# Side-chain swaps in an antibody Fv against ThiS

The target is the sulfur carrier protein ThiS: MQEQRAPIEIVVNGEPRQVSPGQSVGGLVADLGLTNRRIAVEVNEALVPRSDFQAHELAAGDRVEIVHAIGGG

The starting Fv, numbered sequentially along each chain, is: VH: EVQLVESGGGLVQPGGSLRLSCAASGFTFSYLAMTWVRQAPGKGLEWVSYILSSGRSTYYADSVKGRFTISRDNSKNTLYLQMNSLRAEDTAVYYCARPLVGKVNYAFAVWGQGTLVTVSS VL: DIQMTQSPSSLSASVGDRVTITCQASQDIGDLLNWYQQKPGKAPKLLIYDADTLQTGVPSRFSGSGSGTDFTFTISSLQPEDIATYYCQQTDGDTITFGQGTKVEIK

The predicted pose of the binder on its target:
């Protein structure tokens, strides 16, 4: 018997969003059309550097905050 | 009802300090970034500072960097602006504002009524 | 830093006229441009975000267009309640900046 994994729910900039199980921060950024943008990402109040986007797997209940980076020098 | 109410404005001498507060209600404050925008009398809008929902990531306009500190207390649904080394050009109405929910942009959808800061001898 | 140049600085028009305000960015900002209305003594109100998306509750006579460096805000038929100062805002650069504003009056 094959069991399909249900979408997980995260919160992105204060709004609930369904994502596939195993989705990464990098995958989310791509789904939002932001891959080529200068952005900052926090997950559960911790900064996620761009070098970690592809490796950082999202979990149900994660709070994600994405902004266009400002003040970066 | 979504509301932002600023307080703490007043008259202060150059070189002085003042702390502004912004009380938020009607939404989940701890999930959303917040901003301060000011407007000198008879002038346009000037962005001052931005803070992410955690309070850890903060951003400042060059004109206030090093003098102003944005902070938040999510347990009190309150945003703050500590203003030090005040100058005459800091005289303005200070607004707190909140971005659109669920968007990755700096479109400010909710604004308070503002609080006046006057820097003068 | 990205400079925003808004034109004109003021205008007068009759009720029912089409009003056009422009903003020019000093560099390509894609569609990261918002428009606000501010009536005297009031806080600003978001009208349009991401260049062309109308905020909920904003009358359809307001519209925005453009991308890159050149942006246009239009009131298709000016109403008496549209007397205000209008601001563009860019959100792509190292800082957030507003245009200097356009004051719209009824003649």
């Amino acid at each position: 018997m094959q069991e399909q994994r249900a979408p997980i729910e995260i919160v992105v900039n204060g709004e609930p969003r369904q994502v596939s199980p195993g989705q990464s921060v990098g995958g989310l950024v791509a789904d939002l059309g932001l891959t080529n943008r200068r952005i900052a990402v926090e997950v559960n109040e911790a900064l996620v550097p761009r070098s970690d986007f592809q490796a950082h797997e999202l979990a149900a209940g994660d709070r994600v905050e994405i902004v266009h980076a400002i003040g970066g020098g | 009802e979504v509301q932002l109410v600023e307080s703490g404005g007043g008259l202060v001498q150059p070189g002085g300090s003042l702390r502004l507060s912004c009380a938020a209600s009607g939404f989940t404050f701890s999930y959303l970034a917040m901003t301060w925008v000011r407007q000198a009398p008879g002038k346009g809008l000037e962005w001052v500072s931005y803070i992410l929902s955690s309070g850890r990531s903060t951003y400042y306009a060059d004109s206030v960097k090093g003098r102003f500190t944005i902070s938040r207390d999510n347990s009190k649904n309150t945003l703050y602006l500590q203003m030090n080394s005040l100058r005459a050009e800091d005289t303005a109405v200070y607004y707190c504002a909140r971005p659109l929910v669920g968007k990755v942009n700096y479109a400010f959808a909710v604004w308070g009524q503002g609080t006046l800061v006057t820097v003068s001898s | 830093d990205i400079q925003m140049t808004q034109s004109p600085s003021s205008l007068s028009a009759s009720v029912g006229d089409r009003v056009t305000i422009t903003c020019q960015a000093s560099q390509d900002i894609g569609d990261l441009l918002n428009w606000y209305q501010q009536k005297p003594g009031k806080a600003p109100k978001l009208l349009i975000y991401d260049a062309d998306t109308l905020q909920t509750g904003v009358p359809s006579r307001f519209s925005g267009s453009g991308s890159g460096t050149d942006f246009t805000f239009t009131i298709s038929s000016l109403q008496p309640e549209d007397i205000a100062t209008y601001y563009c805002q860019q959100t792509d650069g190292d800082t957030i900046t507003f245009g200097q504003g356009t004051k719209v009056e009824i003649k």

All structures and binding effects described here are computed, and none has been measured.

## Heavy-chain A33V + light-chain I96K

Heavy-chain Ala33, in CDR-H1, hydrogen-bonds through its backbone to target Glu65, while light-chain Ile96, in CDR-L3, grazes target Ile70. The A33V + I96K variant shows poorer predicted binding, so the starting design remains the template.

Val33 keeps the backbone bond, and Lys96 bonds to the backbone of target His68. However, heavy-chain Tyr106 loses its own bond there, and heavy-chain Trp47 and Tyr59 lose contact with target Ile70. This disturbance may explain the decline, although neither swap can be blamed alone.

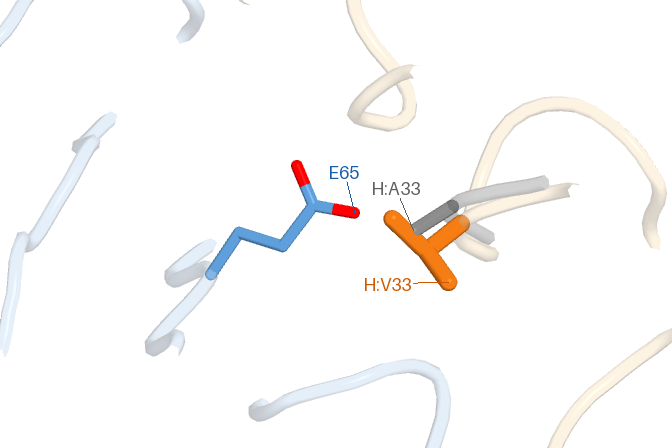
Heavy-chain A33V beside target Glu65, with the old side chain in gray, the new one in orange and the target in blue. In every panel, a dashed line is a polar contact in that particular model; the text follows the consensus of the predictions, so the two can differ.

## Heavy-chain L52A + R56P

In CDR-H2, Leu52 rests against target Glu42, Glu65 and Val67, all strand residues, while Arg56 only brushes target Glu45. According to the structural model, L52A + R56P greatly decreases binding.

Ala52 hardly reaches the glutamates and leaves Val67, while Pro56 meets Glu42. Light-chain Leu32 also loses target Arg37 and His68. Either the missing leucine bulk or proline's restriction of the loop could be responsible.

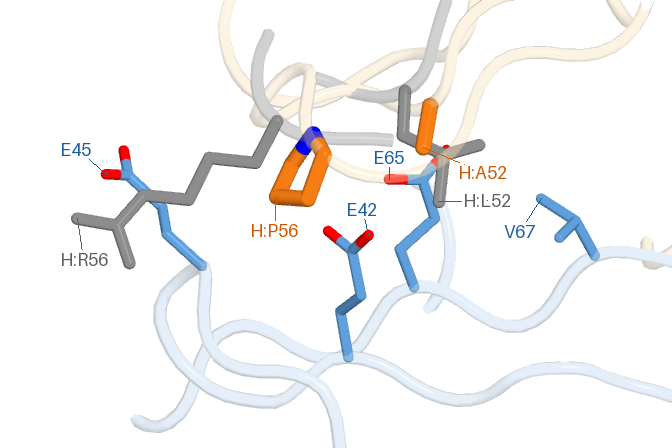
Heavy-chain L52A + R56P with target Glu42, Glu45, Glu65 and Val67.

## Heavy-chain S57T

Ser57, in CDR-H2, forms a hydrogen bond with target Glu42. If S57T is tested, it should come out ahead of the template, and this candidate becomes the new template.

Thr57 retains the bond, and nearby heavy-chain Tyr59 gains contact with target Val67. Threonine adds a methyl group while keeping the hydroxyl, which may steady the loop without sacrificing its polar partner.

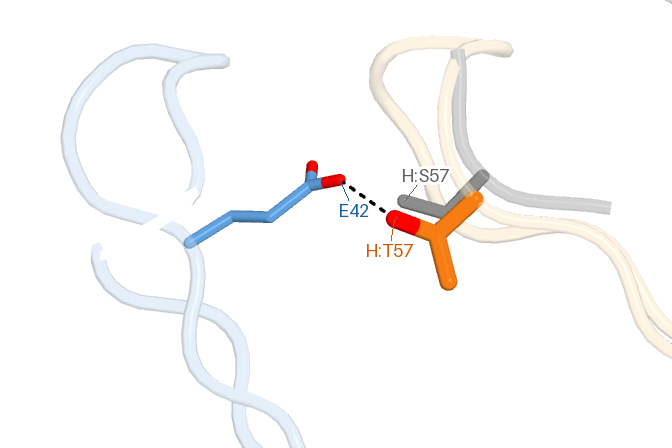
Heavy-chain S57T with target Glu42.

## Heavy-chain G102L

Gly102, in CDR-H3, shares a backbone-to-backbone hydrogen bond with target Asn13. The G102L variant shows far poorer computed binding.

The bond survives, Leu102 reaches target Glu15, and heavy-chain Val104 gains a backbone bond to target His68. Against this, heavy-chain Val101 and Tyr59 lose target Gly14 and Val67, respectively. A bulky side chain probably distorts a loop shape that suits glycine.

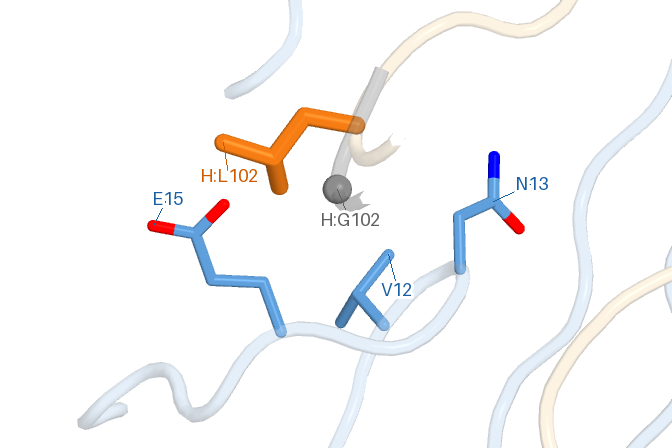
Heavy-chain G102L with target Val12, Asn13 and Glu15.

## Heavy-chain Y59S

Tyr59, in CDR-H2, lies against target Val67, Ala69 and Ile70. The structural model indicates that Y59S decreases binding.

Ser59 gives up these contacts for a hydrogen bond to the backbone of target Gly71. That bond appears to be inadequate compensation for an aromatic ring covering a nonpolar patch.

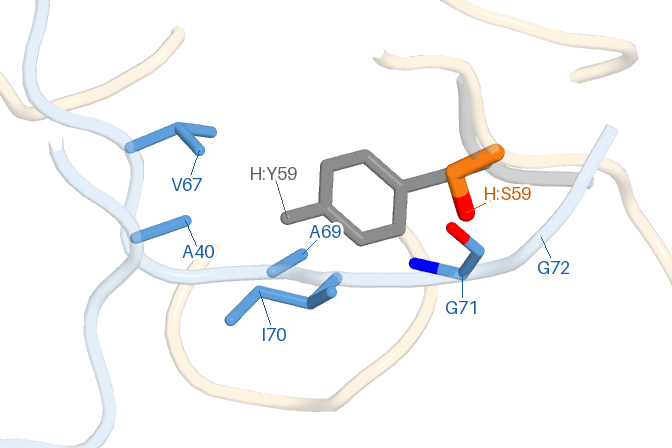
Heavy-chain Y59S with target Val67, Ala69, Ile70 and Gly71.

## Heavy-chain Y31H

In the template, Tyr31 of CDR-H1 touches target Val11 and Arg63. If tested, Y31H should come out about level with the template, which stays as it is.

His31 keeps the Arg63 contact but not the one with Val11, and the backbone of heavy-chain Ser30 loses its bond to target Arg63. These lost interactions seem to contribute little.

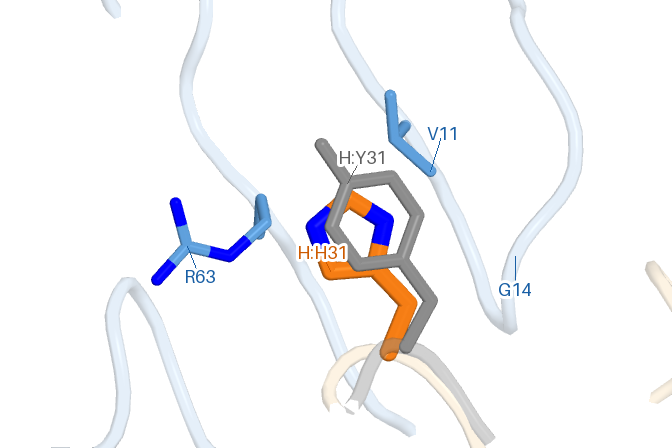
Heavy-chain Y31H with target Val11, Gly14 and Arg63.

## Heavy-chain S54E + light-chain L32Y

Heavy-chain Ser54, in CDR-H2, hydrogen-bonds to target Glu42 and touches Glu45. Light-chain Leu32, in CDR-L1, leans on target His68. The S54E + L32Y variant is predicted to bind much more poorly.

Tyr32 keeps the His68 contact and adds a hydrogen bond to target Arg37. Glu54, however, replaces the serine's bond with a negative charge close to Glu42. Repulsion is the likeliest cause, though the pairing leaves each swap's share unresolved.

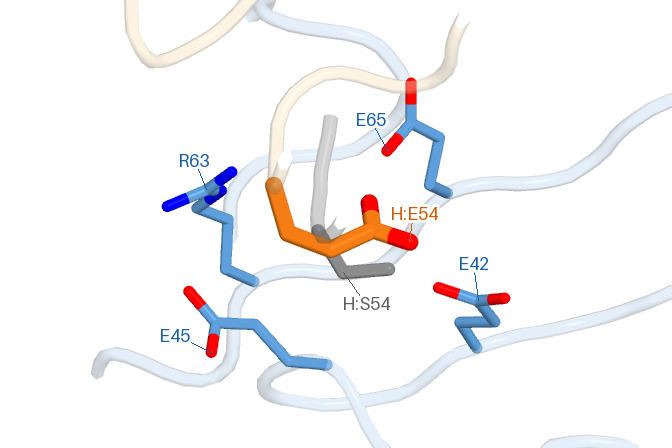
Heavy-chain S54E with target Glu42, Glu45, Arg63 and Glu65.

## Heavy-chain L52R + V104I

Leu52 of CDR-H2 contacts target Glu42, Glu65 and Val67, while Val104 of CDR-H3 sits against target Leu34, Ile66 and Val67. According to the model, L52R + V104I weakens binding.

Arg52 forms salt bridges with both glutamates and bonds to the backbone of target Ala40 and Glu65. Yet Ile104 and heavy-chain Tyr59 lose target Val67, light-chain Asp92 loses its salt bridge to target Arg37, and light-chain Ile96 leaves target Ile70. Accommodating the larger side chains may cost more than the new charge pairs return.

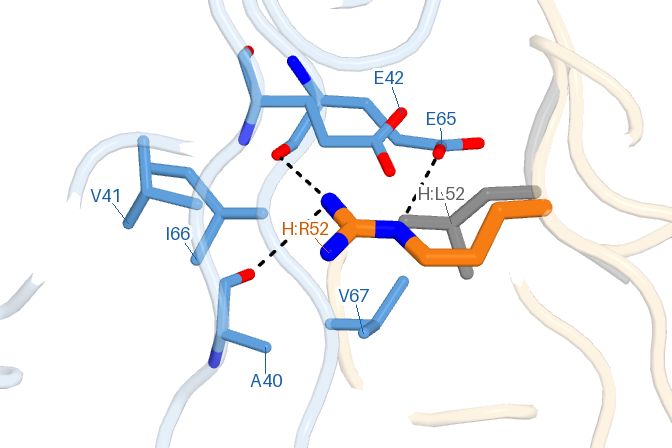
Heavy-chain L52R with target Ala40, Glu42, Glu65 and Val67.

## Heavy-chain Y31H + S53R

Tyr31 touches target Val11 and Arg63, and Ser53 of CDR-H2 holds target Glu65 through both backbone and hydroxyl. In a test, Y31H + S53R should fall behind the template.

His31 hydrogen-bonds to Arg63, while heavy-chain Ser30 ceases to. Arg53 keeps the backbone bond and gains a salt bridge to target Glu45, but forfeits the hydroxyl bond and brings positive charge near target Arg63. Since Y31H alone is roughly neutral, S53R is the probable liability.

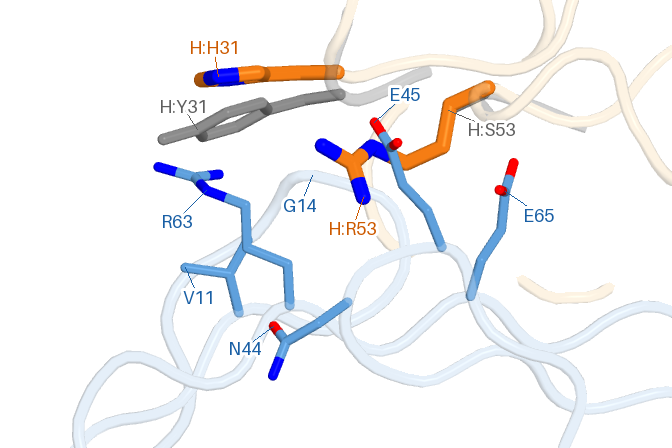
Heavy-chain Y31H + S53R with target Val11, Glu45, Arg63 and Glu65.

## Heavy-chain S53R + S54R

These neighbouring CDR-H2 serines hydrogen-bond to target Glu65 and Glu42, respectively. The S53R + S54R variant shows far poorer modelled binding.

The complex cannot be placed reliably, so there are no new contacts to explain the result. Adjacent arginines may simply be too large here, despite the acidic surface.

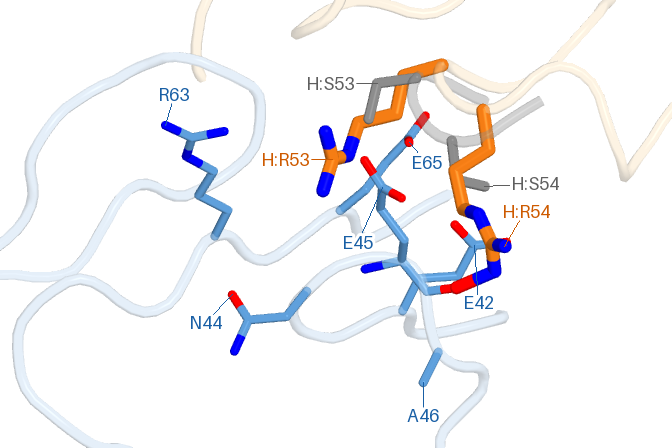
Heavy-chain S53R + S54R with target Glu42, Glu45, Arg63 and Glu65.

## Heavy-chain Y31H + A33G

Within CDR-H1, Tyr31 meets target Val11 and Arg63, and the Ala33 backbone bonds to target Glu65. According to the structural model, Y31H + A33G increases binding, and both swaps join S57T in the template.

His31 touches Arg63, Gly33 preserves the backbone bond, and light-chain Asp94 gains contact with target Gly71. Because Y31H alone changes little, the gain probably depends on A33G. The contacts do not show why, though losing the methyl group may let the loop settle more comfortably.

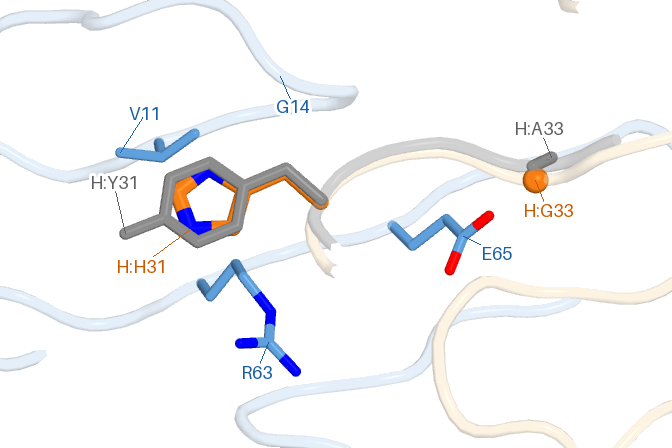
Heavy-chain Y31H + A33G with target Val11, Gly14, Arg63 and Glu65.

## Heavy-chain G102S

Gly102 of CDR-H3 still pairs with the backbone of target Asn13 in the new template. If G102S is tested, it should come out behind.

Ser102 maintains that bond and touches target Glu15, while heavy-chain Val104 gains contact with target His68. With no interaction lost, the penalty may lie in backbone geometry, since glycine adopts angles that strain other residues.

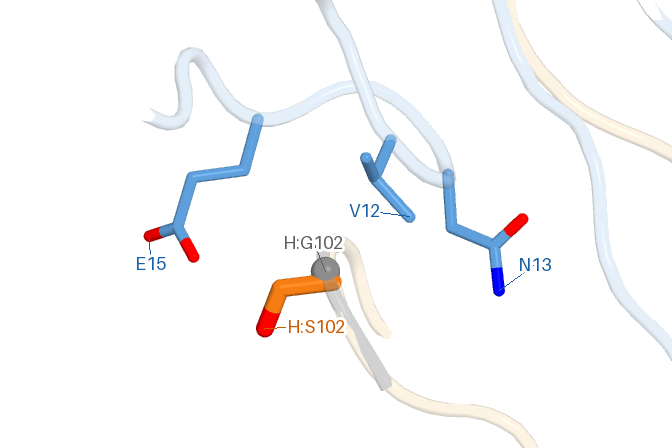
Heavy-chain G102S with target Val12, Asn13 and Glu15.

## Light-chain D94N

Asp94, in CDR-L3, forms a salt bridge with target Arg38 and lies against target Gly71, bonding backbone to backbone. The D94N variant shows essentially unchanged predicted binding and is not carried forward.

Asn94 hydrogen-bonds to Arg38 and keeps the Gly71 interactions. A neutral polar group therefore seems sufficient here.

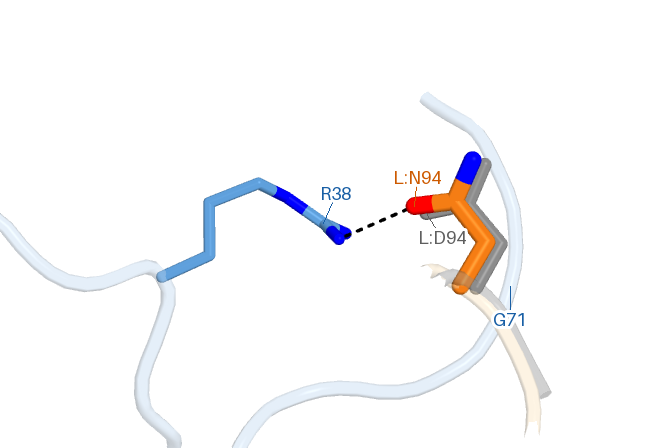
Light-chain D94N with target Arg38 and Gly71.

## Heavy-chain G102Q

This candidate puts glutamine in place of Gly102, the backbone partner of target Asn13. In the model, G102Q sharply decreases binding.

Gln102 keeps the bond and contacts target Glu15, which heavy-chain Val101 no longer touches. Glutamine and leucine both fare worse than serine, suggesting that size matters more than polarity at this position.

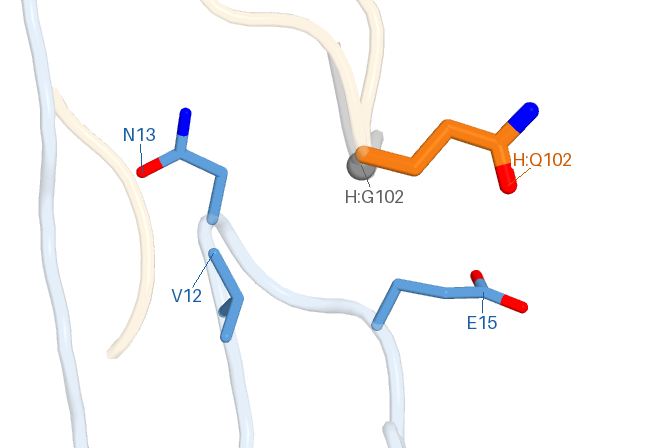
Heavy-chain G102Q with target Val12, Asn13 and Glu15.

## Heavy-chain S53T + Y106N

Ser53 bonds to target Glu65. Tyr106, in CDR-H3, covers target Val67, His68 and Ile70 and hydrogen-bonds to the His68 backbone. If tested, S53T + Y106N is expected to trail the template.

Thr53 preserves the Glu65 bonds, whereas Asn106 scarcely reaches the tyrosine's partners. Heavy-chain Tyr50 picks up target Val67 and Ile70, and light-chain Asp94 loosens against target Gly71. Loss of the ring is the more plausible cause, although the swaps are not separated.

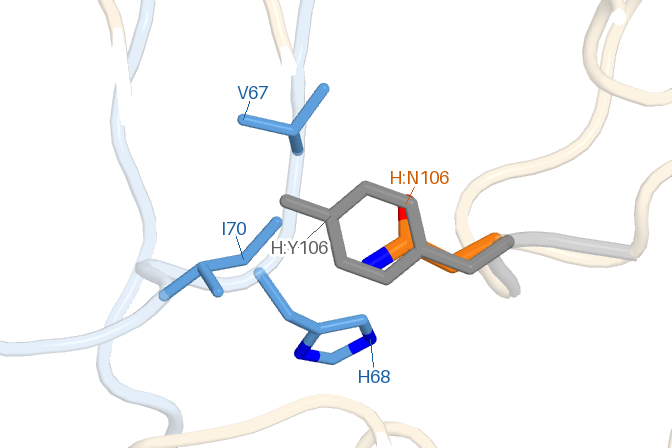
Heavy-chain Y106N with target Val67, His68 and Ile70.

## Heavy-chain Y106F

This swap removes only the hydroxyl through which Tyr106 bonds to the backbone of target His68. The Y106F variant shows poorer computed binding.

Phe106 still covers target Val67, His68 and Ile70, but the bond is gone. Heavy-chain Val104 also loses its backbone bond to His68, and light-chain Asp94 sits less closely against target Gly71. The hydroxyl thus appears to help anchor CDR-H3.

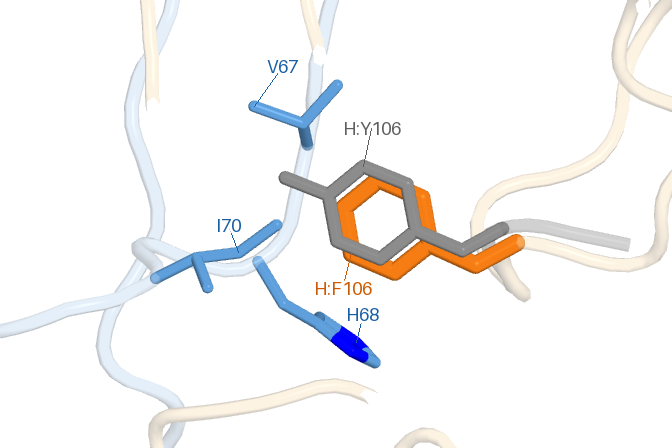
Heavy-chain Y106F with target Val67, His68 and Ile70.

## Heavy-chain Y31H + A33G + S57T

The best design overall carries these three swaps. It is predicted to bind far better than the starting Fv, and its interface is modelled with confidence.

Its sequence is: VH: EVQLVESGGGLVQPGGSLRLSCAASGFTFSHLGMTWVRQAPGKGLEWVSYILSSGRTTYYADSVKGRFTISRDNSKNTLYLQMNSLRAEDTAVYYCARPLVGKVNYAFAVWGQGTLVTVSS VL: DIQMTQSPSSLSASVGDRVTITCQASQDIGDLLNWYQQKPGKAPKLLIYDADTLQTGVPSRFSGSGSGTDFTFTISSLQPEDIATYYCQQTDGDTITFGQGTKVEIK

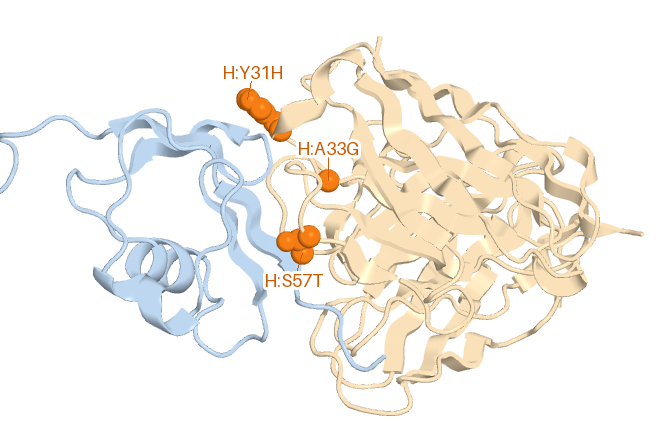
The whole final complex, with ThiS in pale blue, the Fv in pale orange and heavy-chain Y31H + A33G + S57T as orange spheres.

Around target Glu42 and Glu65, the predictions favor compact, uncharged heavy-chain residues: glycine at 33, serines at 53 and 54, and threonine at 57, with Leu52 reaching across to target Val67. Along target Ile66 to Ile70, they favor nonpolar cover from heavy-chain Tyr59, Val104 and Tyr106, the last with its hydroxyl intact. Beside target Asn13, heavy-chain position 102 is best left as glycine.

Light-chain Asp92 retains its salt bridge to target Arg37, though its importance is not tested directly. Light-chain position 94 accepts aspartate or asparagine, and heavy-chain position 31 accepts tyrosine or histidine.

The predictions disfavor side chains at heavy-chain 102 and small polar replacements for heavy-chain Tyr59 or Tyr106. They also disfavor every candidate with a long charged residue at heavy-chain 52 to 54, although each includes a second swap. On this surface, a new salt bridge or hydrogen bond seems worth little if it disturbs the fit already present.